The target is an ASCH domain-containing protein from Desulfobotulus. Its site combines an exposed strand edge, a hydrophobic loop and several positively charged side chains.

Target sequence: MNEDRTIILDRFLKSIDTLYNNIRFWLSPYGLSILQEEIEIAEEASGTYKANKFIIQDDKNETIASIIPVGAWVIAANGRVDLIGKLDKVIIVNLEKDGLLQSPSVKAGDYQDTATKQFYKGIKQAGWYWIEDKRRGKAHLLDKELFFELLSEVSDYEF

Starting minibinder, 89 residues: MKKLNLKIVSESAKKTEDSLTASATLADKKGNKFEAEVKIPAEKPSNVSFKVEIKDNELVVDLIQNGDLIGVQVVPEDLLRKALEKAKQ

The two are predicted to dock like this:
Amino acid sequence: MNEDRTIILDRFLKSIDTLYNNIRFWLSPYGLSILQEEIEIAEEASGTYKANKFIIQDDKNETIASIIPVGAWVIAANGRVDLIGKLDKVIIVNLEKDGLLQSPSVKAGDYQDTATKQFYKGIKQAGWYWIEDKRRGKAHLLDKELFFELLSEVSDYEF
Amino acid sequence: MKKLNLKIVSESAKKTEDSLTASATLADKKGNKFEAEVKIPAEKPSNVSFKVEIKDNELVVDLIQNGDLIGVQVVPEDLLRKALEKAKQ
Repeated sequence: MNEDRTIILDRFLKSIDTLYNNIRFWLSPYGLSILQEEIEIAEEASGTYKANKFIIQDDKNETIASIIPVGAWVIAANGRVDLIGKLDKVIIVNLEKDGLLQSPSVKAGDYQDTATKQFYKGIKQAGWYWIEDKRRGKAHLLDKELFFELLSEVSDYEF
Repeated sequence: MKKLNLKIVSESAKKTEDSLTASATLADKKGNKFEAEVKIPAEKPSNVSFKVEIKDNELVVDLIQNGDLIGVQVVPEDLLRKALEKAKQ
């Protein structure tokens, strides 16, 4: 794995640690158990590497939901984790400020034109985002309130 | 502006070292044709595919990775209309 890919992977793993620290803090008032388990991830760009999944358990040690790293080399993002519960899965992506650009284009004979625009609108800070509307590029920074809304949607646990 | 009556004649995808490109050839009822495409910067992403459709006078490209819809790109109506106009010349 070359030096640039090592930097990308280290950044991804550190962003996961930041996410997990935030979620641990948000969960702390609720008396829930948290486990981290090492998993292996394989990506074409890096080969295999180790990361931790984050397991949220109720007071009976039954799993409510898990956060599972998916990859650092993903389309339109700097990384992806999934929040997975009994009922559903949601995708959460890491973005830099302003997000990524896209350039849809057309060509007719010698004529060509391109419309450059942001892939996701209104990305005002780096962080972890839930993509509400992928067509309109509508994304929301993952904060405490949104996290608990998503956790309730993917699981059958009531807070 | 009046409704575009475009059909997708063919689709293709191309992967390079640092990008993915999804392309479609579009045609009107009279057989005037032009190409539309989306280029996404991406280094060696695994398990990617595209789904292309015309909706509301736009070309809509679903970006699918690991079986999940991860993003959507749109070739907007004004680009399609201008390309069709040039194709008629």

The binder pairs its third strand with target S105 and K107, covers target I75 with its sheet, and rests its helix on target V106 and Y111. Every structure here, and every gain, loss or tie, is computed rather than measured. Mutations, and residues not marked as the target's, belong to the binder.

Would swapping the starting design for one with K44→E, L63→A and Q65→N improve our hit?

Prediction: No, a large setback. E44 turns repulsion from target R5 into a salt bridge, but both shortened side chains in strand 5 give something up. A63 no longer reaches target F119, and N65 leaves target V74 and I75 to hydrogen-bond with target R80. These losses probably outweigh the better charge match.

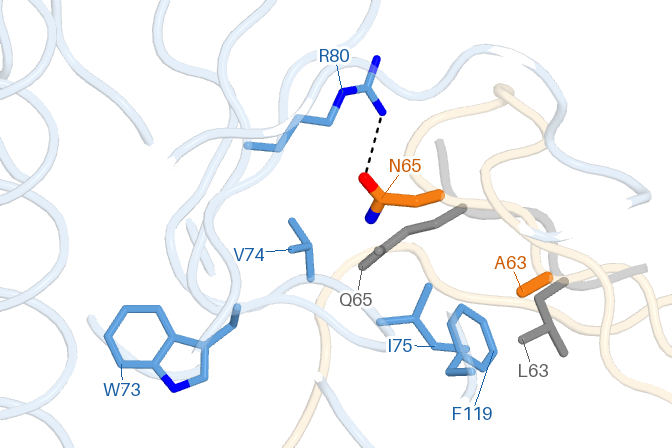
Q65→N and L63→A near target W73, V74, I75, R80 and F119, with old side chains gray, new ones orange and target residues blue. In every panel, a dashed line is a polar contact in that particular model; the discussion ignores those that don't recur across predictions.

Is the effect of K15→H, D68→I and L69→Y on affinity positive, negative or null?

Prediction: Strongly negative. In strand 6, D68 forms salt bridges with target R80 and K89, which isoleucine cannot do. H15 also drops the bridge to target E44. A new backbone hydrogen bond between Y69 and target R80 apparently cannot compensate.

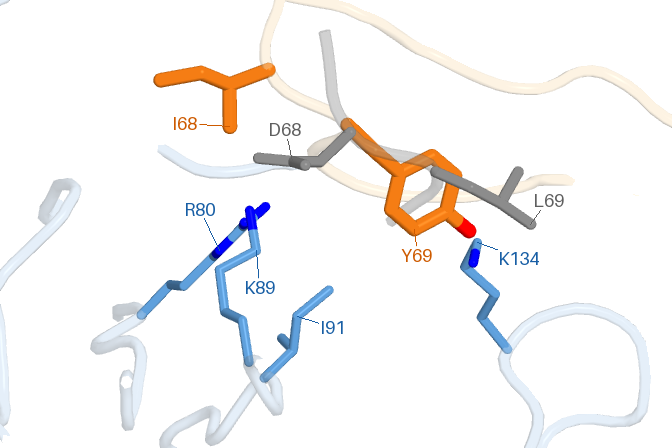
D68→I and L69→Y near target R80, K89, I91 and K134.

Is the design with E37→Y, E58→W and K86→F the better binder?

Prediction: No, comparable. Y37 keeps the backbone pairing with target S105 and adds a hydrogen bond to target Q112, while F86 lies against target Y111 as lysine does. W58 loses the salt bridge to target R135, but D62 picks one up, perhaps evening the balance.

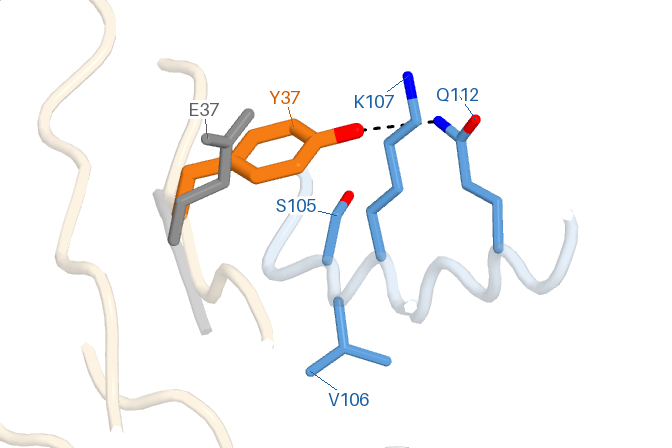
E37→Y near target S105, V106, K107 and Q112.

Is binding gained or reduced with E37→T?

Prediction: Neither; it's about the same. This strand position bonds to target S105 through its backbone, which threonine offers just as glutamate does.

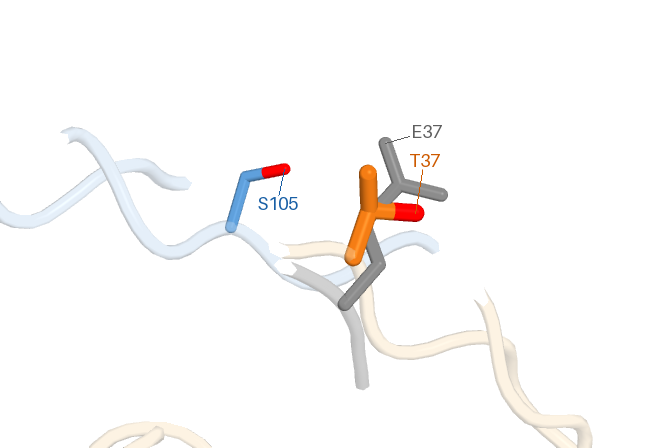
E37→T beside target S105.

Would adopting I70→L improve our hit?

Prediction: Yes, an improvement, and it becomes the running best. In strand 6, I70 touches target I75; leucine, branching farther from the backbone, also reaches target I91 and gains a backbone hydrogen bond with target Y120. Since the two side chains are equal in size, shape is the likely reason.

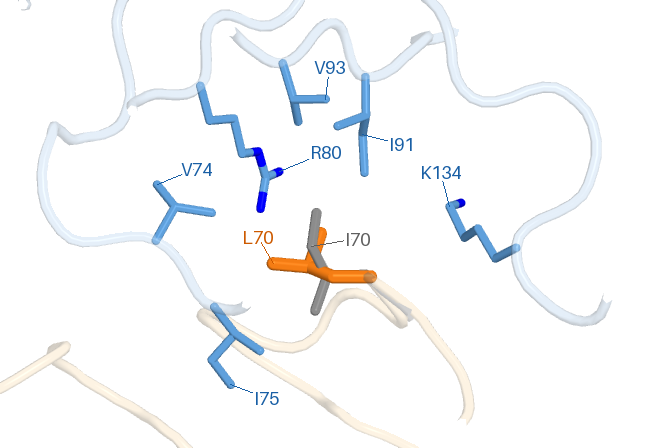
I70→L near target V74, I75, R80 and I91.

Is the effect of A36→G, E43→K and P45→V on affinity positive, negative or null?

Prediction: Positive, and all three carry forward. In the loop, P45 only grazes the target, whereas valine settles against target W73 and V74. K43 gives up the salt bridge to target R5, and position 36 remains peripheral. The new hydrophobic contact is a plausible cause, though it is not tested alone.

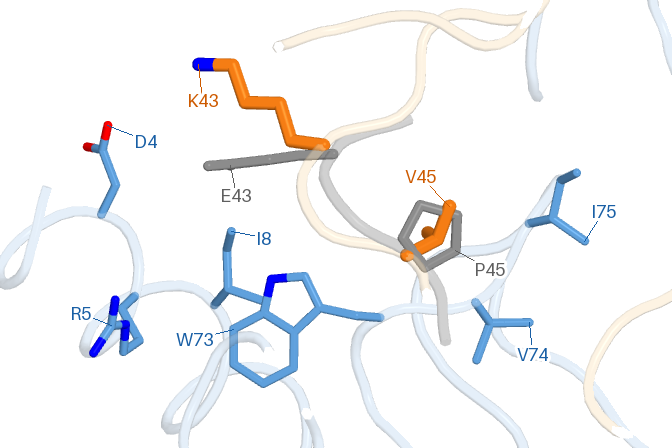
E43→K and P45→V near target R5, W73, V74 and I75.

Does the design with K43→R, L63→F and L70→P bind better than the running best?

Prediction: No, far worse. R43 reaches target I8, but F63 loses target F119, and P70 loses target R80 and I91. Proline also tends to suit strands poorly, which may add to the cost.

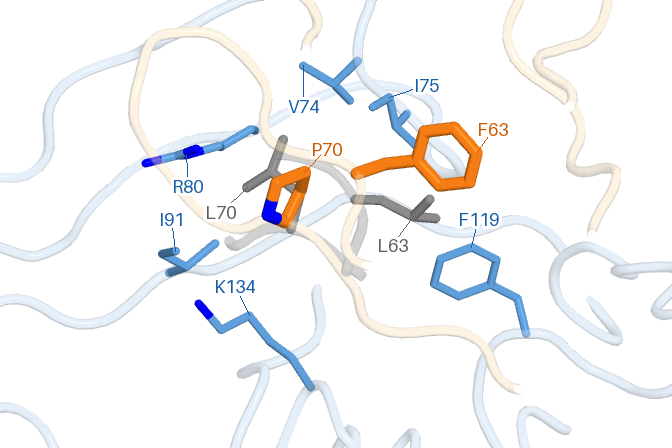
L70→P and L63→F near target I75, R80, I91 and F119.

Is binding gained or reduced with I40→L, L79→A and A83→R?

Prediction: Greatly reduced. In the helix, L79 and A83 both rest on target V106. Neither replacement holds a steady contact, L40 only brushes the target, and the binder shifts position. Shrinking one nonpolar side chain and making the other long and charged probably unseats the helix.

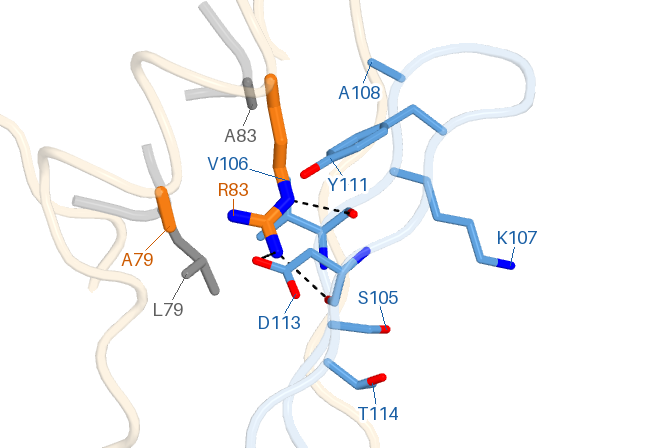
L79→A and A83→R near target V106, Y111 and T114.

Would swapping the running best for the design with K2→E, K43→E and K44→G improve our hit?

Prediction: Yes, an improvement, and all three are kept. E43 restores the salt bridge to target R5, while G44 removes a positive charge close to that same arginine. E2 makes no steady contact. A better charge match in the loop is the likeliest explanation.

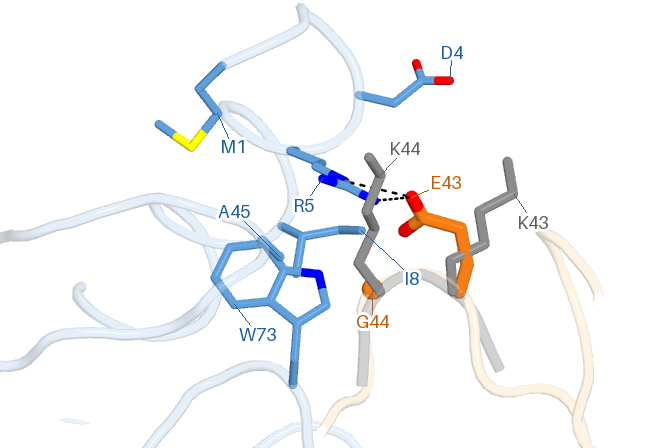
K44→G and K43→E near target R5, A45 and W73.

Is the effect of L20→I, E37→S and A42→Q on affinity positive, negative or null?

Prediction: Essentially null. Where A42 hardly meets the target, glutamine hydrogen-bonds to the backbone of target V74, A76 and A77. S37 adds a bond to target S105, and position 20 stays marginal. New polar bonds may only repay the cost of displacing water, and E58 also loses its bridge to target R136.

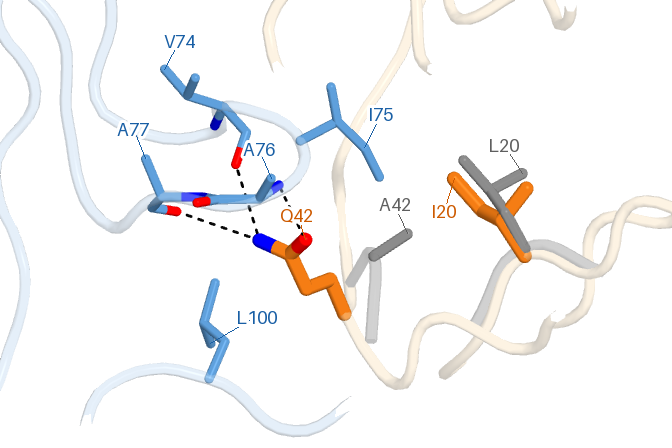
A42→Q and L20→I near target V74, I75, A76, A77 and L100.

Is the design with E37→S alone the better binder?

Prediction: No, comparable. Serine retains the backbone pairing with target S105 and again adds a hydrogen bond to it, without evident benefit.

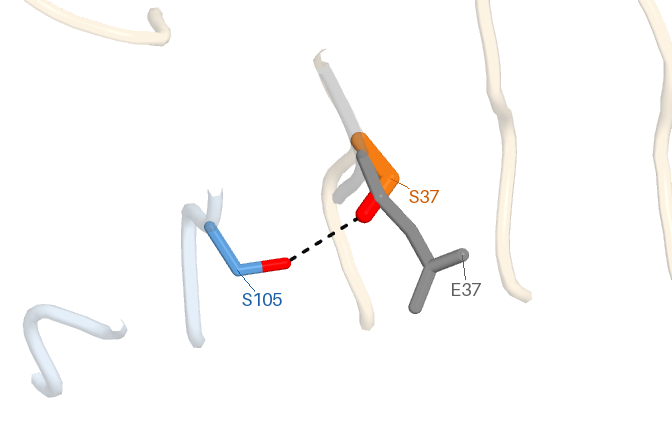
E37→S beside target S105.

Is binding gained or reduced with L63→F alone?

Prediction: Reduced. Leucine spans target I75 and F119, whereas phenylalanine keeps only the former. The rigid ring seems to fit this hydrophobic patch less well, despite its larger surface.

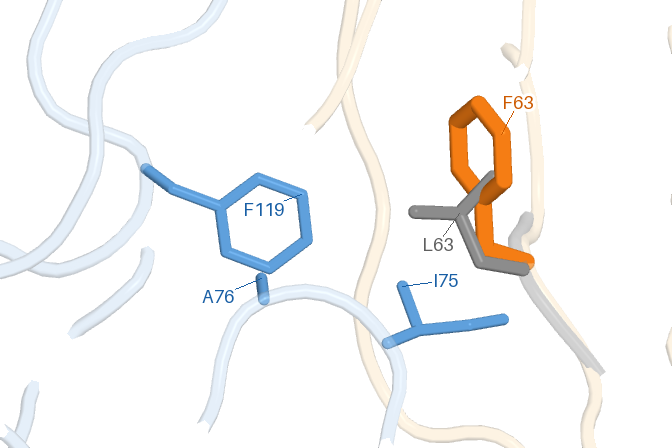
L63→F near target I75, A76 and F119.

Would adopting Q65→L, G71→Q and L79→M improve our hit?

Prediction: No, a large setback. Q65 hydrogen-bonds to the backbone of target W73 and I75; leucine lacks that amide and loses steady contact altogether. This probably dominates, even though Q71 gains a bond to target Y120 and M79 spreads more widely around target V106.

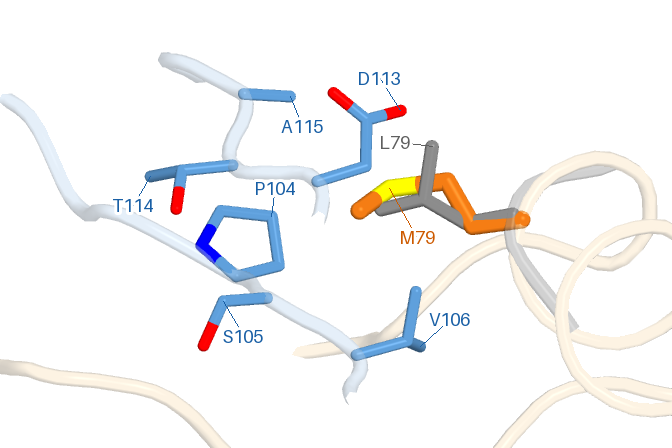
L79→M near target P104, S105, V106, T114 and A115.

Is the effect of E37→S, K39→F and L63→F on affinity positive, negative or null?

Prediction: About null. S37 preserves the strand pairing, F39 skims target Q102 and S103 as lysine does, and F63 again misses target F119. The contacts do not clearly explain why L63→F is tolerated here when it hurts alone.

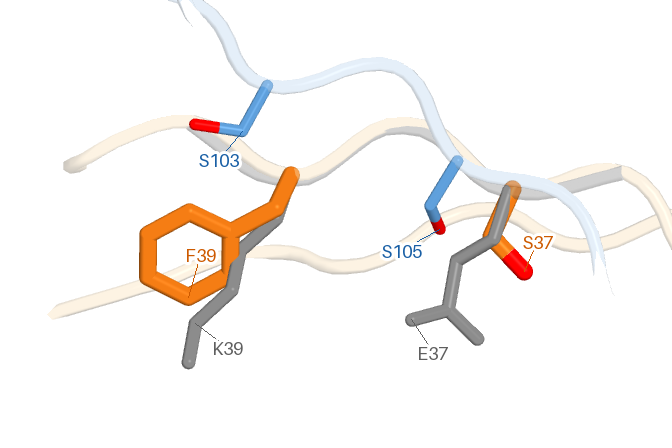
E37→S and K39→F near target S103 and S105.

Is the design with E35→Y, E37→R and L79→I the better binder?

Prediction: No, worse. Both strand positions keep their backbone bonds. I79 holds target V106 but loses target A115, while V75 and P76 come away from target P104. Looser packing around the start of the helix may be responsible.

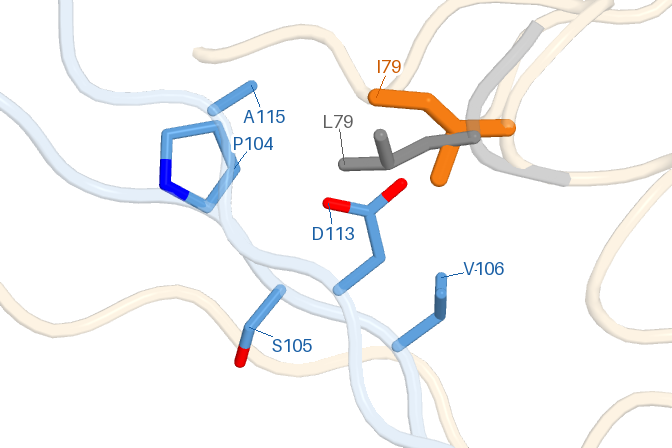
L79→I near target P104, V106 and A115.

Is binding gained or reduced with V45→L, L70→Y and K86→F?

Prediction: Greatly reduced. L45 and F86 keep their predecessors' partners, and Y70 even adds hydrogen bonds with target R80 and Y120, so local contacts do not explain the drop. K55 does lose its hold on target R135, possibly because the added bulk disturbs the wider fit.

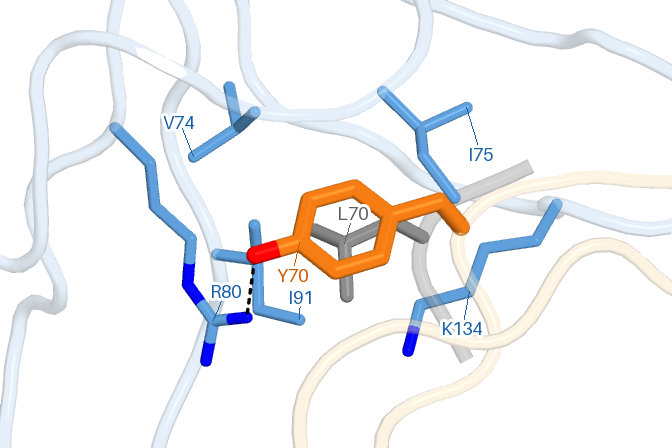
L70→Y near target V74, I75, R80, I91 and K134.

Would swapping the running best for the design with E37→I, E58→Q and K82→I improve our hit?

Prediction: No, a setback. I37 still pairs with target S105, and I82 still touches target Y111. Neutral Q58, however, forfeits the salt bridges to target R135 and R136, and K55 loses its backbone bond with target R135. Weaker contact with this basic loop is the likely cause.

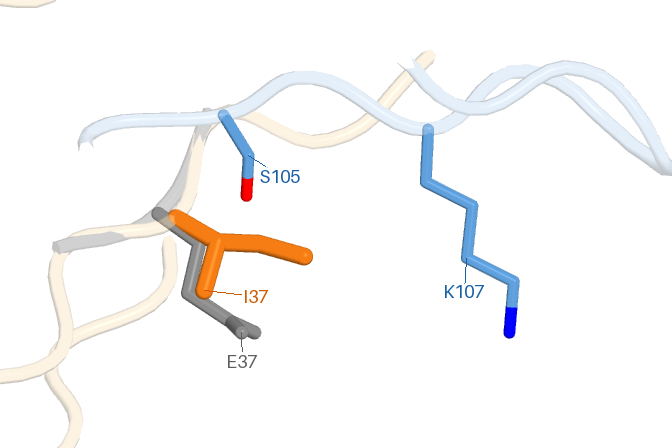
E37→I near target S105 and K107.

The best design overall carries K2→E, A36→G, K44→G, P45→V and I70→L. It is predicted to bind far better than the start, with a confidently modelled interface.

Final sequence: MEKLNLKIVSESAKKTEDSLTASATLADKKGNKFEGEVKIPAEGVSNVSFKVEIKDNELVVDLIQNGDLLGVQVVPEDLLRKALEKAKQ

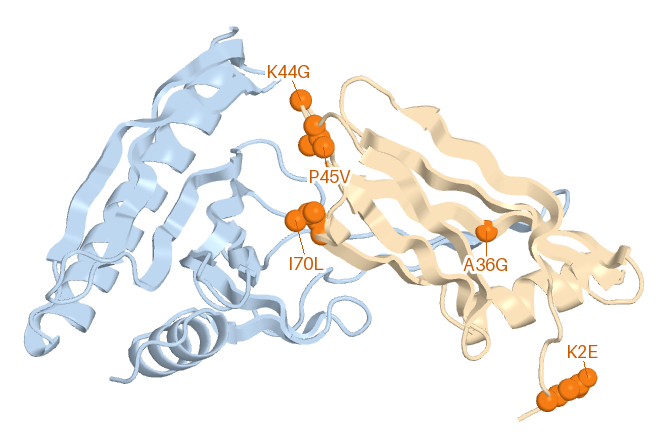
The final complex, with the target pale blue, the binder pale orange and side chains that differ from the start as orange spheres.

The predictions favor medium-sized aliphatic side chains around target W73, V74, I75 and F119, supplied by I40, V45, V48, L63 and L70. Single mutations support leucine at both 63 and 70. Within this patch they favor glutamine at 65, whose amide reaches the target's backbone. On the helix, they favor L79 and a small A83 against target V106.

The favored charges complement the target's basic residues: E43 for target R5, with no lysine at 44; D68 for target R80 and K89; and E58 for target R135 and R136. These preferences are inferred from combined mutations, and one design tolerates losing E58. Positions 35 and 37 pair with the target through their backbones, and 37 accepts varied side chains.

The predictions argue against shrinking 63 or 79, replacing Q65 or D68, and placing proline or tyrosine at 70, arginine at 83 or, in most settings, phenylalanine at 63. They favor well-fitted shape and matched charge over simply adding hydrogen bonds or bulk.